The target, a DUF4440 domain-containing protein from Catellatospora, had this sequence: MTIWDELTVEQLAVVHTTIDEAELCHVIGEWDLRANRLPSGAGHHPSTLTHEERCALIPRFASVVADMVERGLVEVREPYYDQGWHDGDPMTPAAISALHDPHAWTRHEDGTHRTIWLTVTDHWLTLAHPA

The starting design, a 63-residue minibinder, had this one: MKRLEMRRKRLKKSIKILKAIAETHPDKREEILKIIEEAEKAEDEESIRKARKKIKNFVWRFR

A model of the two together, with the target as the first chain:
């Protein structure tokens, strides 16, 4: 029995996102693919959600990700450039829970989306191993 | 707009995820080790992308 057996479908989508594109803007699409049992693939995959539907889901997934950060399962950072590349400081659960900006949660073809990375923590990895 | 260094870091984390699965599922260990071997050799952007896709496809089938 490992953490894999304890995750909700929303939490699984977060973990799967860390393996692929690893950006917050892909979480909702990953969940949609999984909920509809669509084939996963690197890059683009068909999603049944409109932009408006993705935006309506933002508070739900902000809460899911914030909870996972609070439990030490994932870490979220917004990288920036300032005389070189910086990963950014870990975002707090409160900051993530309040993060409802569509530019953080959806991809925009004009490049205006925010790049916010997520990864599983070492703590998650210990829970993925047997005791 | 991802830096190669960050993509390498993400690939390394994904390899750790595969290793954890191999520890708990011996029946999948041989397949996982082959994927890890290819991923550990990946150094350029194209090979990193290919390795990432293989890891993702395996984990999708796993859970």
């Amino acid at each position: 029995m490992t953490i894999w057996d304890e995750l909700t479908v929303e939490q699984l989508a977060v973990v799967h996102t860390t393996i692929d594109e690893a950006e917050l803007c892909h979480v909702i699409g990953e969940w949609d693919l999984r909920a509809n049992r669509l084939p996963s693939g690197a890059g683009h995959h068909p999603s049944t959600l409109t932009h408006e539907e993705r935006c309506a889901l933002i508070p739900r997934f902000a809460s899911v990700v914030a909870d996972m950060v609070e439990r030490g399962l994932v870490e979220v950072r917004e990288p920036y450039y300032d005389q070189g590349w910086h990963d950014g400081d870990p975002m707090t659960p409160a900051a993530i829970s309040a993060l409802h900006d569509p530019h953080a949660w959806t991809r925009h073809e004009d490049g205006t989306h925010r790049t916010i990375w997520l990864t599983v923590t070492d703590h998650w990895l210990t829970l993925a191993h047997p005791a | 707009m991802k830096r190669l260094e960050m993509r390498r870091k993400r690939l390394k984390k994904s390899i750790k995820i595969l290793k954890a699965i191999a520890e708990t599922h011996p029946d999948k260990r041989e397949e996982i080790l082959k994927i890890i071997e290819e991923a550990e050799k990946a150094e350029d952007e194209e090979s990193i992308r290919k390795a990432r896709k293989k890891i993702k496809n395996f984990v999708w089938r796993f859970r």

The binder's first and third helices lay against a site combining the target's hydrophobic Trp4, Ile19, Val120 and Trp124 with its acidic Asp5, Asp20, Glu21, Glu30 and Asp122. All structures and binding outcomes here were predicted by computation, and none was measured. Each design made substitutions in the template, meaning the best binder up to that point.

Serine in place of the binder's Met1 was predicted to be helpful. Neither residue kept steady contact with the target, so the contacts did not explain the gain. This design became the template.

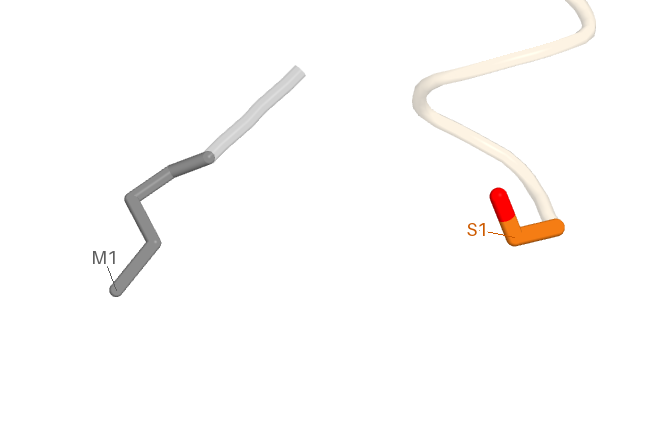
Serine in place of Met1, old binder overlaid on the new pose, with the old side chain gray, the new orange and no target residue (blue in other close-ups) near enough to draw. In every panel, a dashed line is a polar contact in that particular model; some don't hold up in repeat predictions, and the text doesn't count them.

Threonine in place of Lys13, in the first helix, left predicted affinity about the same. Lysine had formed a salt bridge with the target's Asp122 and a hydrogen bond to its Val120 backbone, whereas threonine only grazed Thr119 and Val120. Those bonds appeared dispensable, and the template was unchanged.

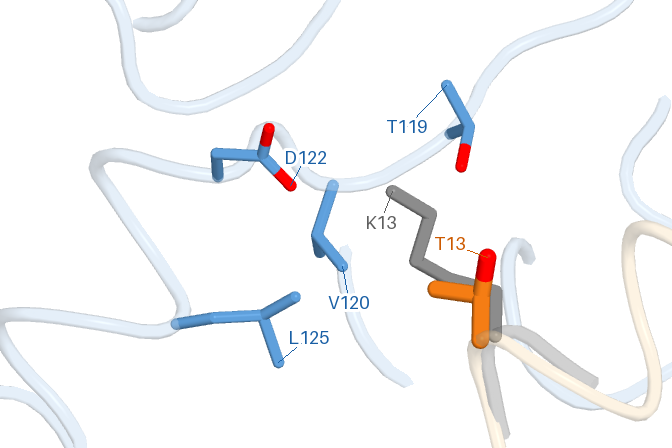
Threonine in place of Lys13, with the target's Thr119, Val120 and Asp122.

With threonine in place of Ser14 and histidine in place of Arg63, the binder was predicted to bind much more weakly. Threonine gained a hydrogen bond to the target's Ile19 backbone. At the binder's tail, histidine still touched the target's Trp4 but lost the salt bridge to Asp5, and the binder's Phe62 left Trp4. The tail seemed the likelier cause, though neither substitution was isolated.

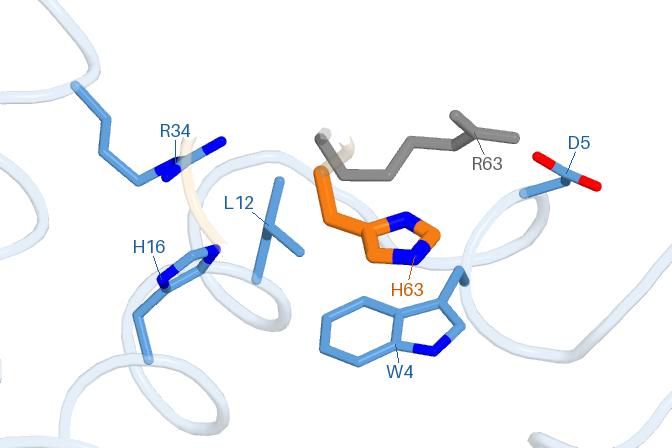
Histidine in place of Arg63, with the target's Trp4, Asp5 and Arg34.

Alanine in place of Ser14 was predicted to be harmless, though not a gain worth keeping. Both small side chains merely brushed the target's Ile19, suggesting that the serine hydroxyl contributed little in this template.

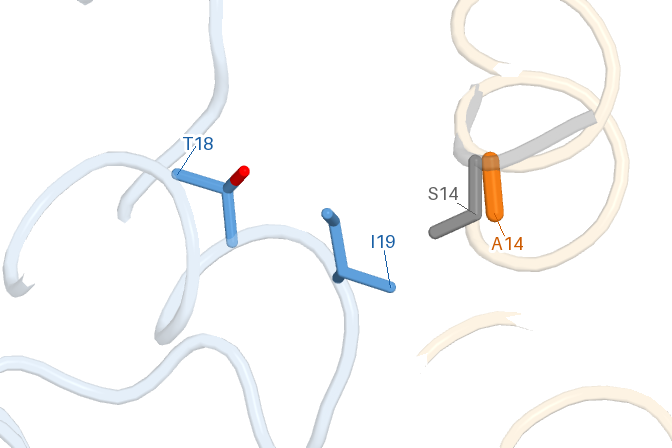
Alanine in place of Ser14, with the target's Thr18 and Ile19.

Isoleucine in place of Val59, together with leucine in place of Arg63, lowered predicted affinity sharply. In the third helix, isoleucine kept valine's contacts with the target's His16 and Ile19 but lost Trp4. Leucine reached Trp4 but had no charge to offer Asp5. The binder's Ile17 also left Trp4, so disturbed packing and the missing salt bridge may both have mattered.

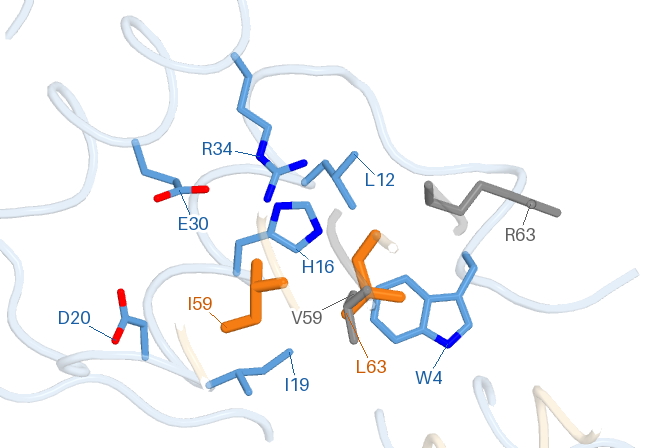
Isoleucine in place of Val59 and leucine in place of Arg63, with the target's Trp4, His16 and Ile19.

The predicted effect of phenylalanine in place of Ser14 and isoleucine in place of Val59 was strongly negative. No reliable pose emerged. Both original residues had sat beside the target's Ile19, so larger ones may have crowded it, but there were no new contacts to confirm this.

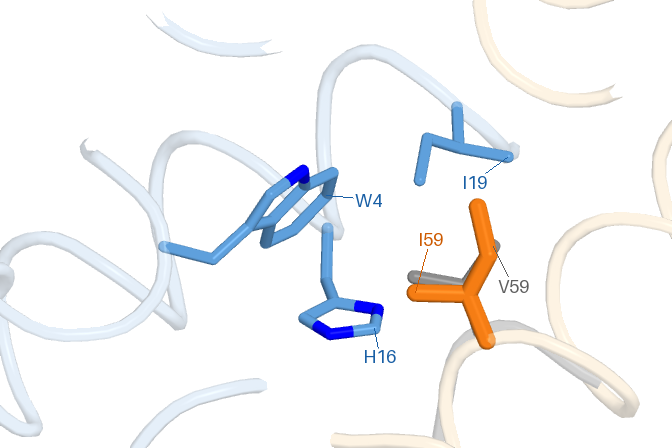
Isoleucine in place of Val59, with the target's Trp4, His16 and Ile19.

Glutamate in place of the binder's Lys16 made little difference to predicted binding and was not adopted. Both residues rested against the target's Leu125, a contact that probably used the side chain's carbon stem rather than its charge.

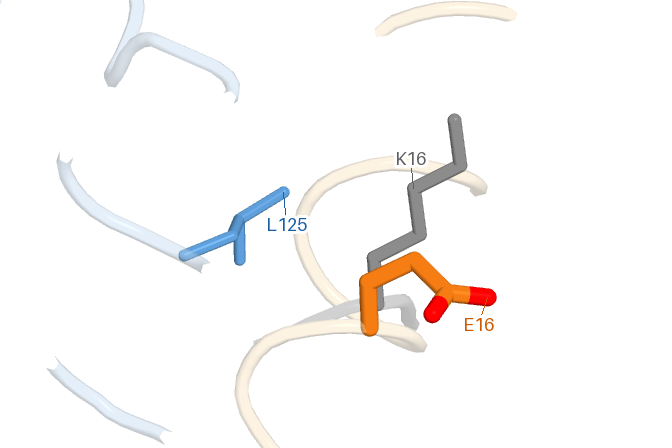
Glutamate in place of Lys16, with the target's Leu125.

Leucine in place of Thr24 and lysine in place of Arg63 were together predicted to impair binding. At the end of the first helix, leucine kept the target's Pro130 and traded His129 for Thr2. Lysine, although positive, did not reproduce arginine's salt bridge to the target's Asp5, and the binder's Phe62 again left Trp4. Charge alone may not have sufficed at the tail.

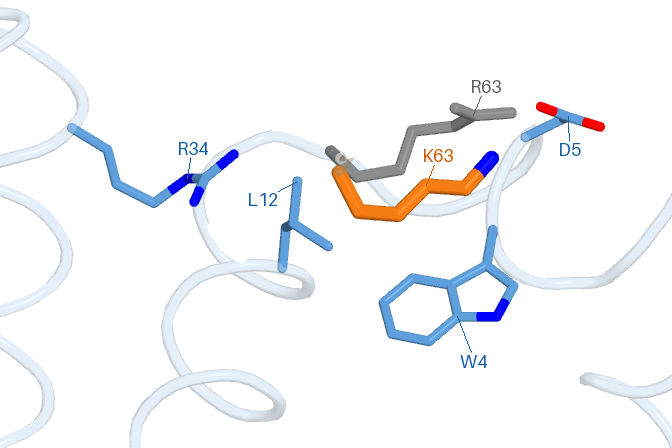
Lysine in place of Arg63, with the target's Trp4, Asp5 and Arg34.

A design with lysine in place of Ile55 and tyrosine in place of Phe62 had far lower predicted affinity. Lysine exchanged hydrophobic packing against the target's Ile19 for hydrogen bonds to the Ile19 and Asp20 backbone. Tyrosine kept the target's Trp4 and added Ile19, but the pose shifted, bringing the binder's N-terminal end onto the target's Tyr81 and Trp85. The new bonds apparently did not compensate for the original fit.

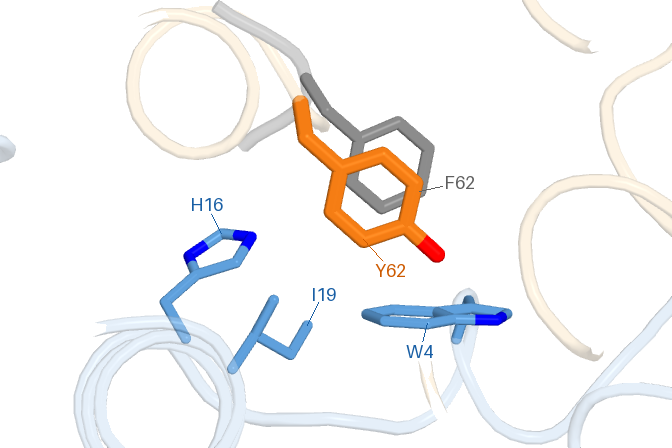
Tyrosine in place of Phe62, old binder overlaid on the new pose, with the target's Trp4, His16 and Ile19.

Glutamate in place of Lys56, paired with isoleucine in place of Arg63, was predicted to be very harmful. Lysine had formed salt bridges with the target's Asp20 and Glu30, whereas glutamate put a negative charge beside Asp20 and Glu21. Isoleucine lost the target's Trp4 and Asp5. Repulsion and a loosened tail were both plausible causes.

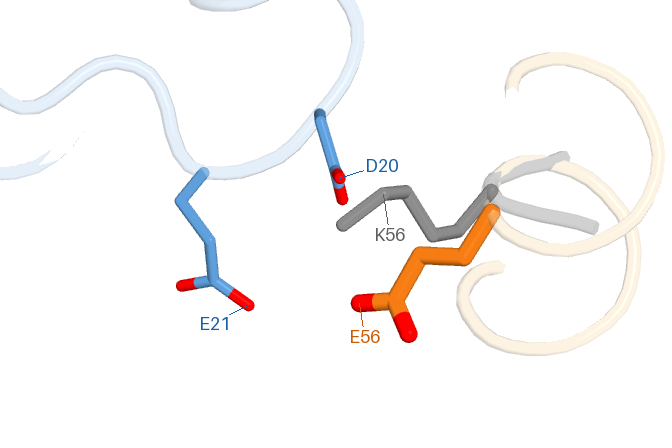
Glutamate in place of Lys56, old binder overlaid on the new pose, with the target's Asp20 and Glu21.

Phenylalanine in place of Arg52 and arginine in place of Lys56 gave a binder predicted to bind more weakly. The ring lay against the target's Ile19 and Asp20, giving up salt bridges to Asp20 and Glu21. The new arginine paired with the target's Asp20 but lost lysine's contacts with His16, Ile19 and Glu30. Either substitution could have been responsible.

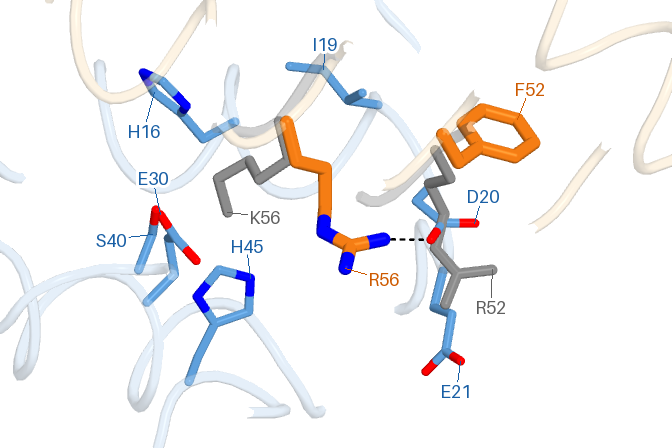
Phenylalanine in place of Arg52 and arginine in place of Lys56, with the target's Ile19, Asp20, Glu21 and Glu30.

With leucine in place of Arg7 and alanine in place of Lys53, the predicted effect was negative. Neither new residue held a steady contact. Lysine had only skimmed the target's Gly41 and Gly43, but Arg7 had formed a salt bridge with its Glu21. The binder's Arg52 lost its own bridge to Glu21 too, so leaving that acid without these partners may have been costly.

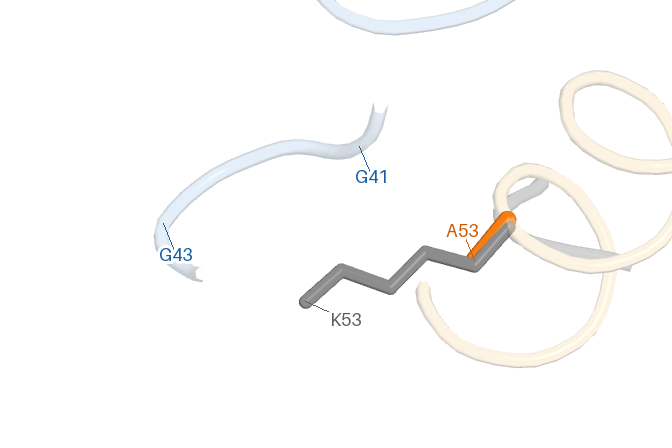
Alanine in place of Lys53, with the target's Gly41 and Gly43.

Arginine in place of Phe62 was predicted to impair binding severely, and the complex could not be modelled with confidence. Phenylalanine had lain against the target's Trp4. As this was the only substitution, it suggested that a flexible, charged chain was a poor stand-in for the aromatic ring.

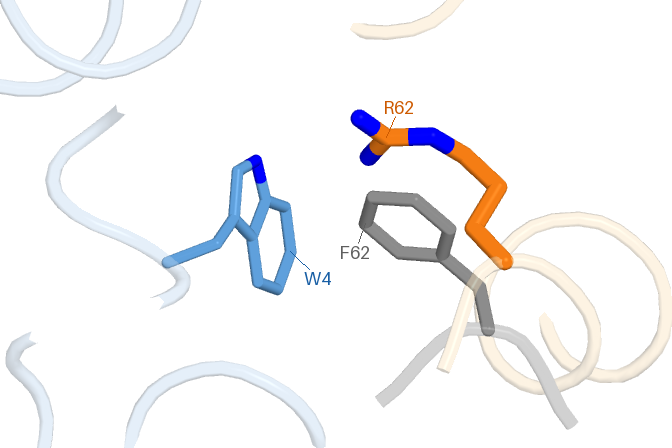
Arginine in place of Phe62, with the target's Trp4.

Predicted affinity fell with serine in place of Ala20 and tryptophan in place of Phe62. The more polar serine kept the target's His129 but lost alanine's contact with Ala128, while tryptophan still met the target's Trp4. The lost contact or the larger ring might have accounted for the drop.

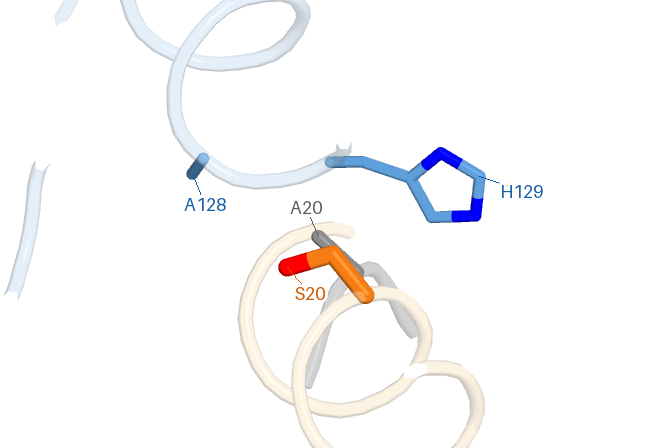
Serine in place of Ala20, with the target's Ala128 and His129.

Phenylalanine in place of Arg63 was predicted to be harmful. It preserved the contact with the target's Trp4 and the backbone hydrogen bond to Arg34, but the Asp5 salt bridge vanished and the binder's Phe62 left Trp4. This lone substitution implied that arginine supplied more than a surface to pack against.

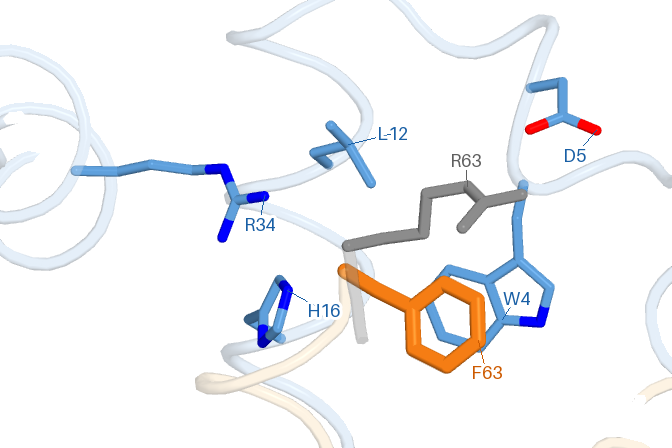
Phenylalanine in place of Arg63, with the target's Trp4, Asp5 and Arg34.

Glutamate in place of Arg7 and leucine in place of Lys53 lowered predicted affinity. Leucine settled against the target's Gly41 and His44, but glutamate made no steady contact, and the target's Glu21 again lost its salt bridges to binder positions 7 and 52. The recurrence pointed toward Arg7, although it was never changed alone.

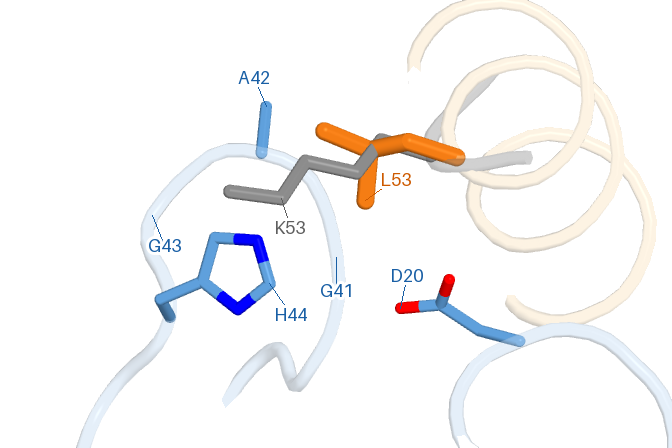
Leucine in place of Lys53, with the target's Gly41, Gly43 and His44.

Tryptophan in place of Arg63 had a strongly negative predicted effect. It touched the target's Trp4 and His16 and made a backbone hydrogen bond to Arg37, but could not pair with Asp5. The pose shifted and the binder's Ile17 left Trp4, suggesting that the bulky ring fitted only at the expense of contacts elsewhere.

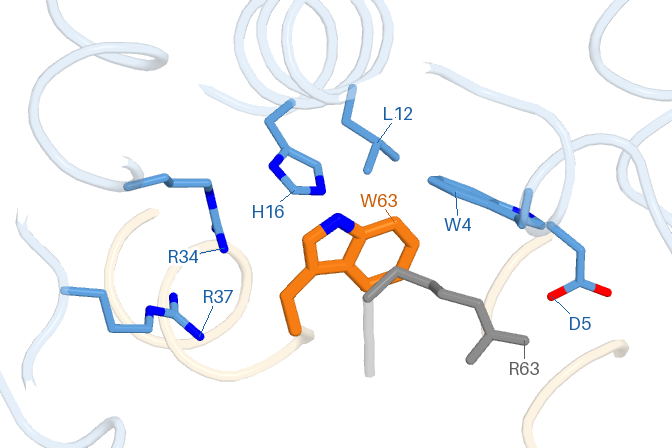
Tryptophan in place of Arg63, with the target's Trp4, Asp5, His16 and Arg37.

Leucine in place of Arg52 and valine in place of Trp60 yielded a design predicted to bind more tightly. Leucine stayed against the target's Asp20 without arginine's salt bridges. Valine kept the target's His16 while shedding tryptophan's contacts with Arg34, Arg37 and Ser40. The binder's Ser14 gained a hydrogen bond to the target's Ile19 backbone, and its Arg10 moved a hydrogen bond from the Glu21 backbone to that of Asp20. Less bulk may have let the helices settle better, though neither substitution could be credited separately. Both entered the template.

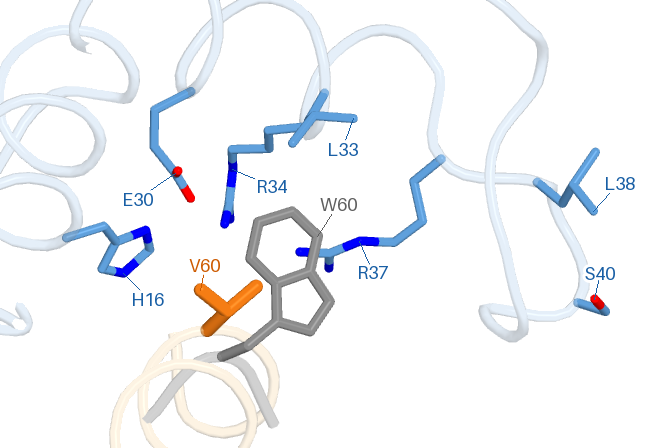
Valine in place of Trp60, with the target's His16, Arg34, Arg37 and Ser40.

With aspartate in place of Lys56, predicted affinity was far lower, and no dependable pose was found. Lysine had lain along the target's Ile19 and Asp20 and paired with Glu30. A short, negative side chain would lose that bridge and probably be repelled by the nearby acids.

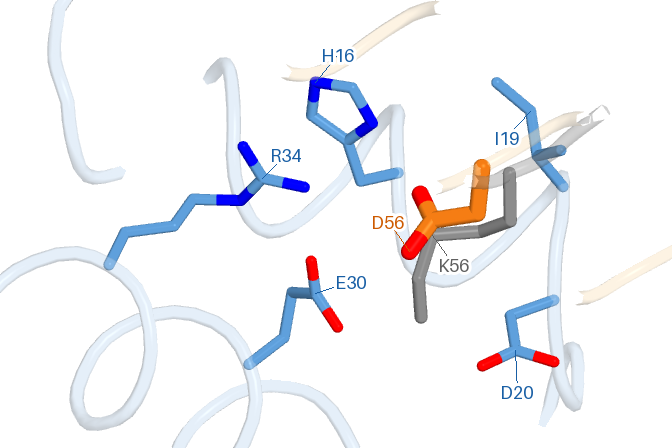
Aspartate in place of Lys56, with the target's Ile19, Asp20 and Glu30.

The best design overall carried serine in place of Met1, leucine in place of Arg52 and valine in place of Trp60. It had a confidently modelled interface and was predicted to bind much more tightly than the starting design.

Its sequence was: SKRLEMRRKRLKKSIKILKAIAETHPDKREEILKIIEEAEKAEDEESIRKALKKIKNFVVRFR

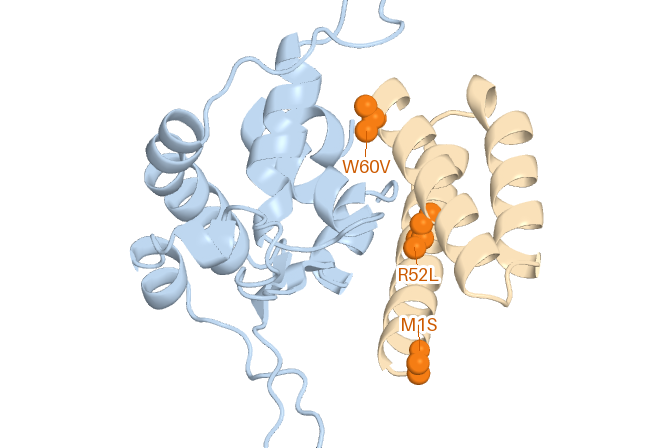
The whole final complex, with the target pale blue, the binder pale orange and the side chains that differ from the start as orange spheres.

The predictions favored a hydrophobic center, with the binder's Ile17, Ile21, Val59 and Phe62 against the target's Trp4, and its Ile55 and Val59 against the target's Ile19. Around this, they favored the binder's Arg63 reaching the target's Asp5 and its Lys56 reaching Glu30, since every design that replaced either fared worse. Keeping the binder's Arg7, Ala20 and Thr24 also looked preferable, on the weaker evidence of paired substitutions. Leucine at binder position 52 and valine at 60 were favored together, while position 14 accepted serine or alanine and positions 13 and 16 tolerated the changes tried. The things to avoid, by these predictions, were an acid at binder position 56, arginine at 62, an aromatic ring at 63 and, less certainly, charge at 55 or added bulk at 14 and 59.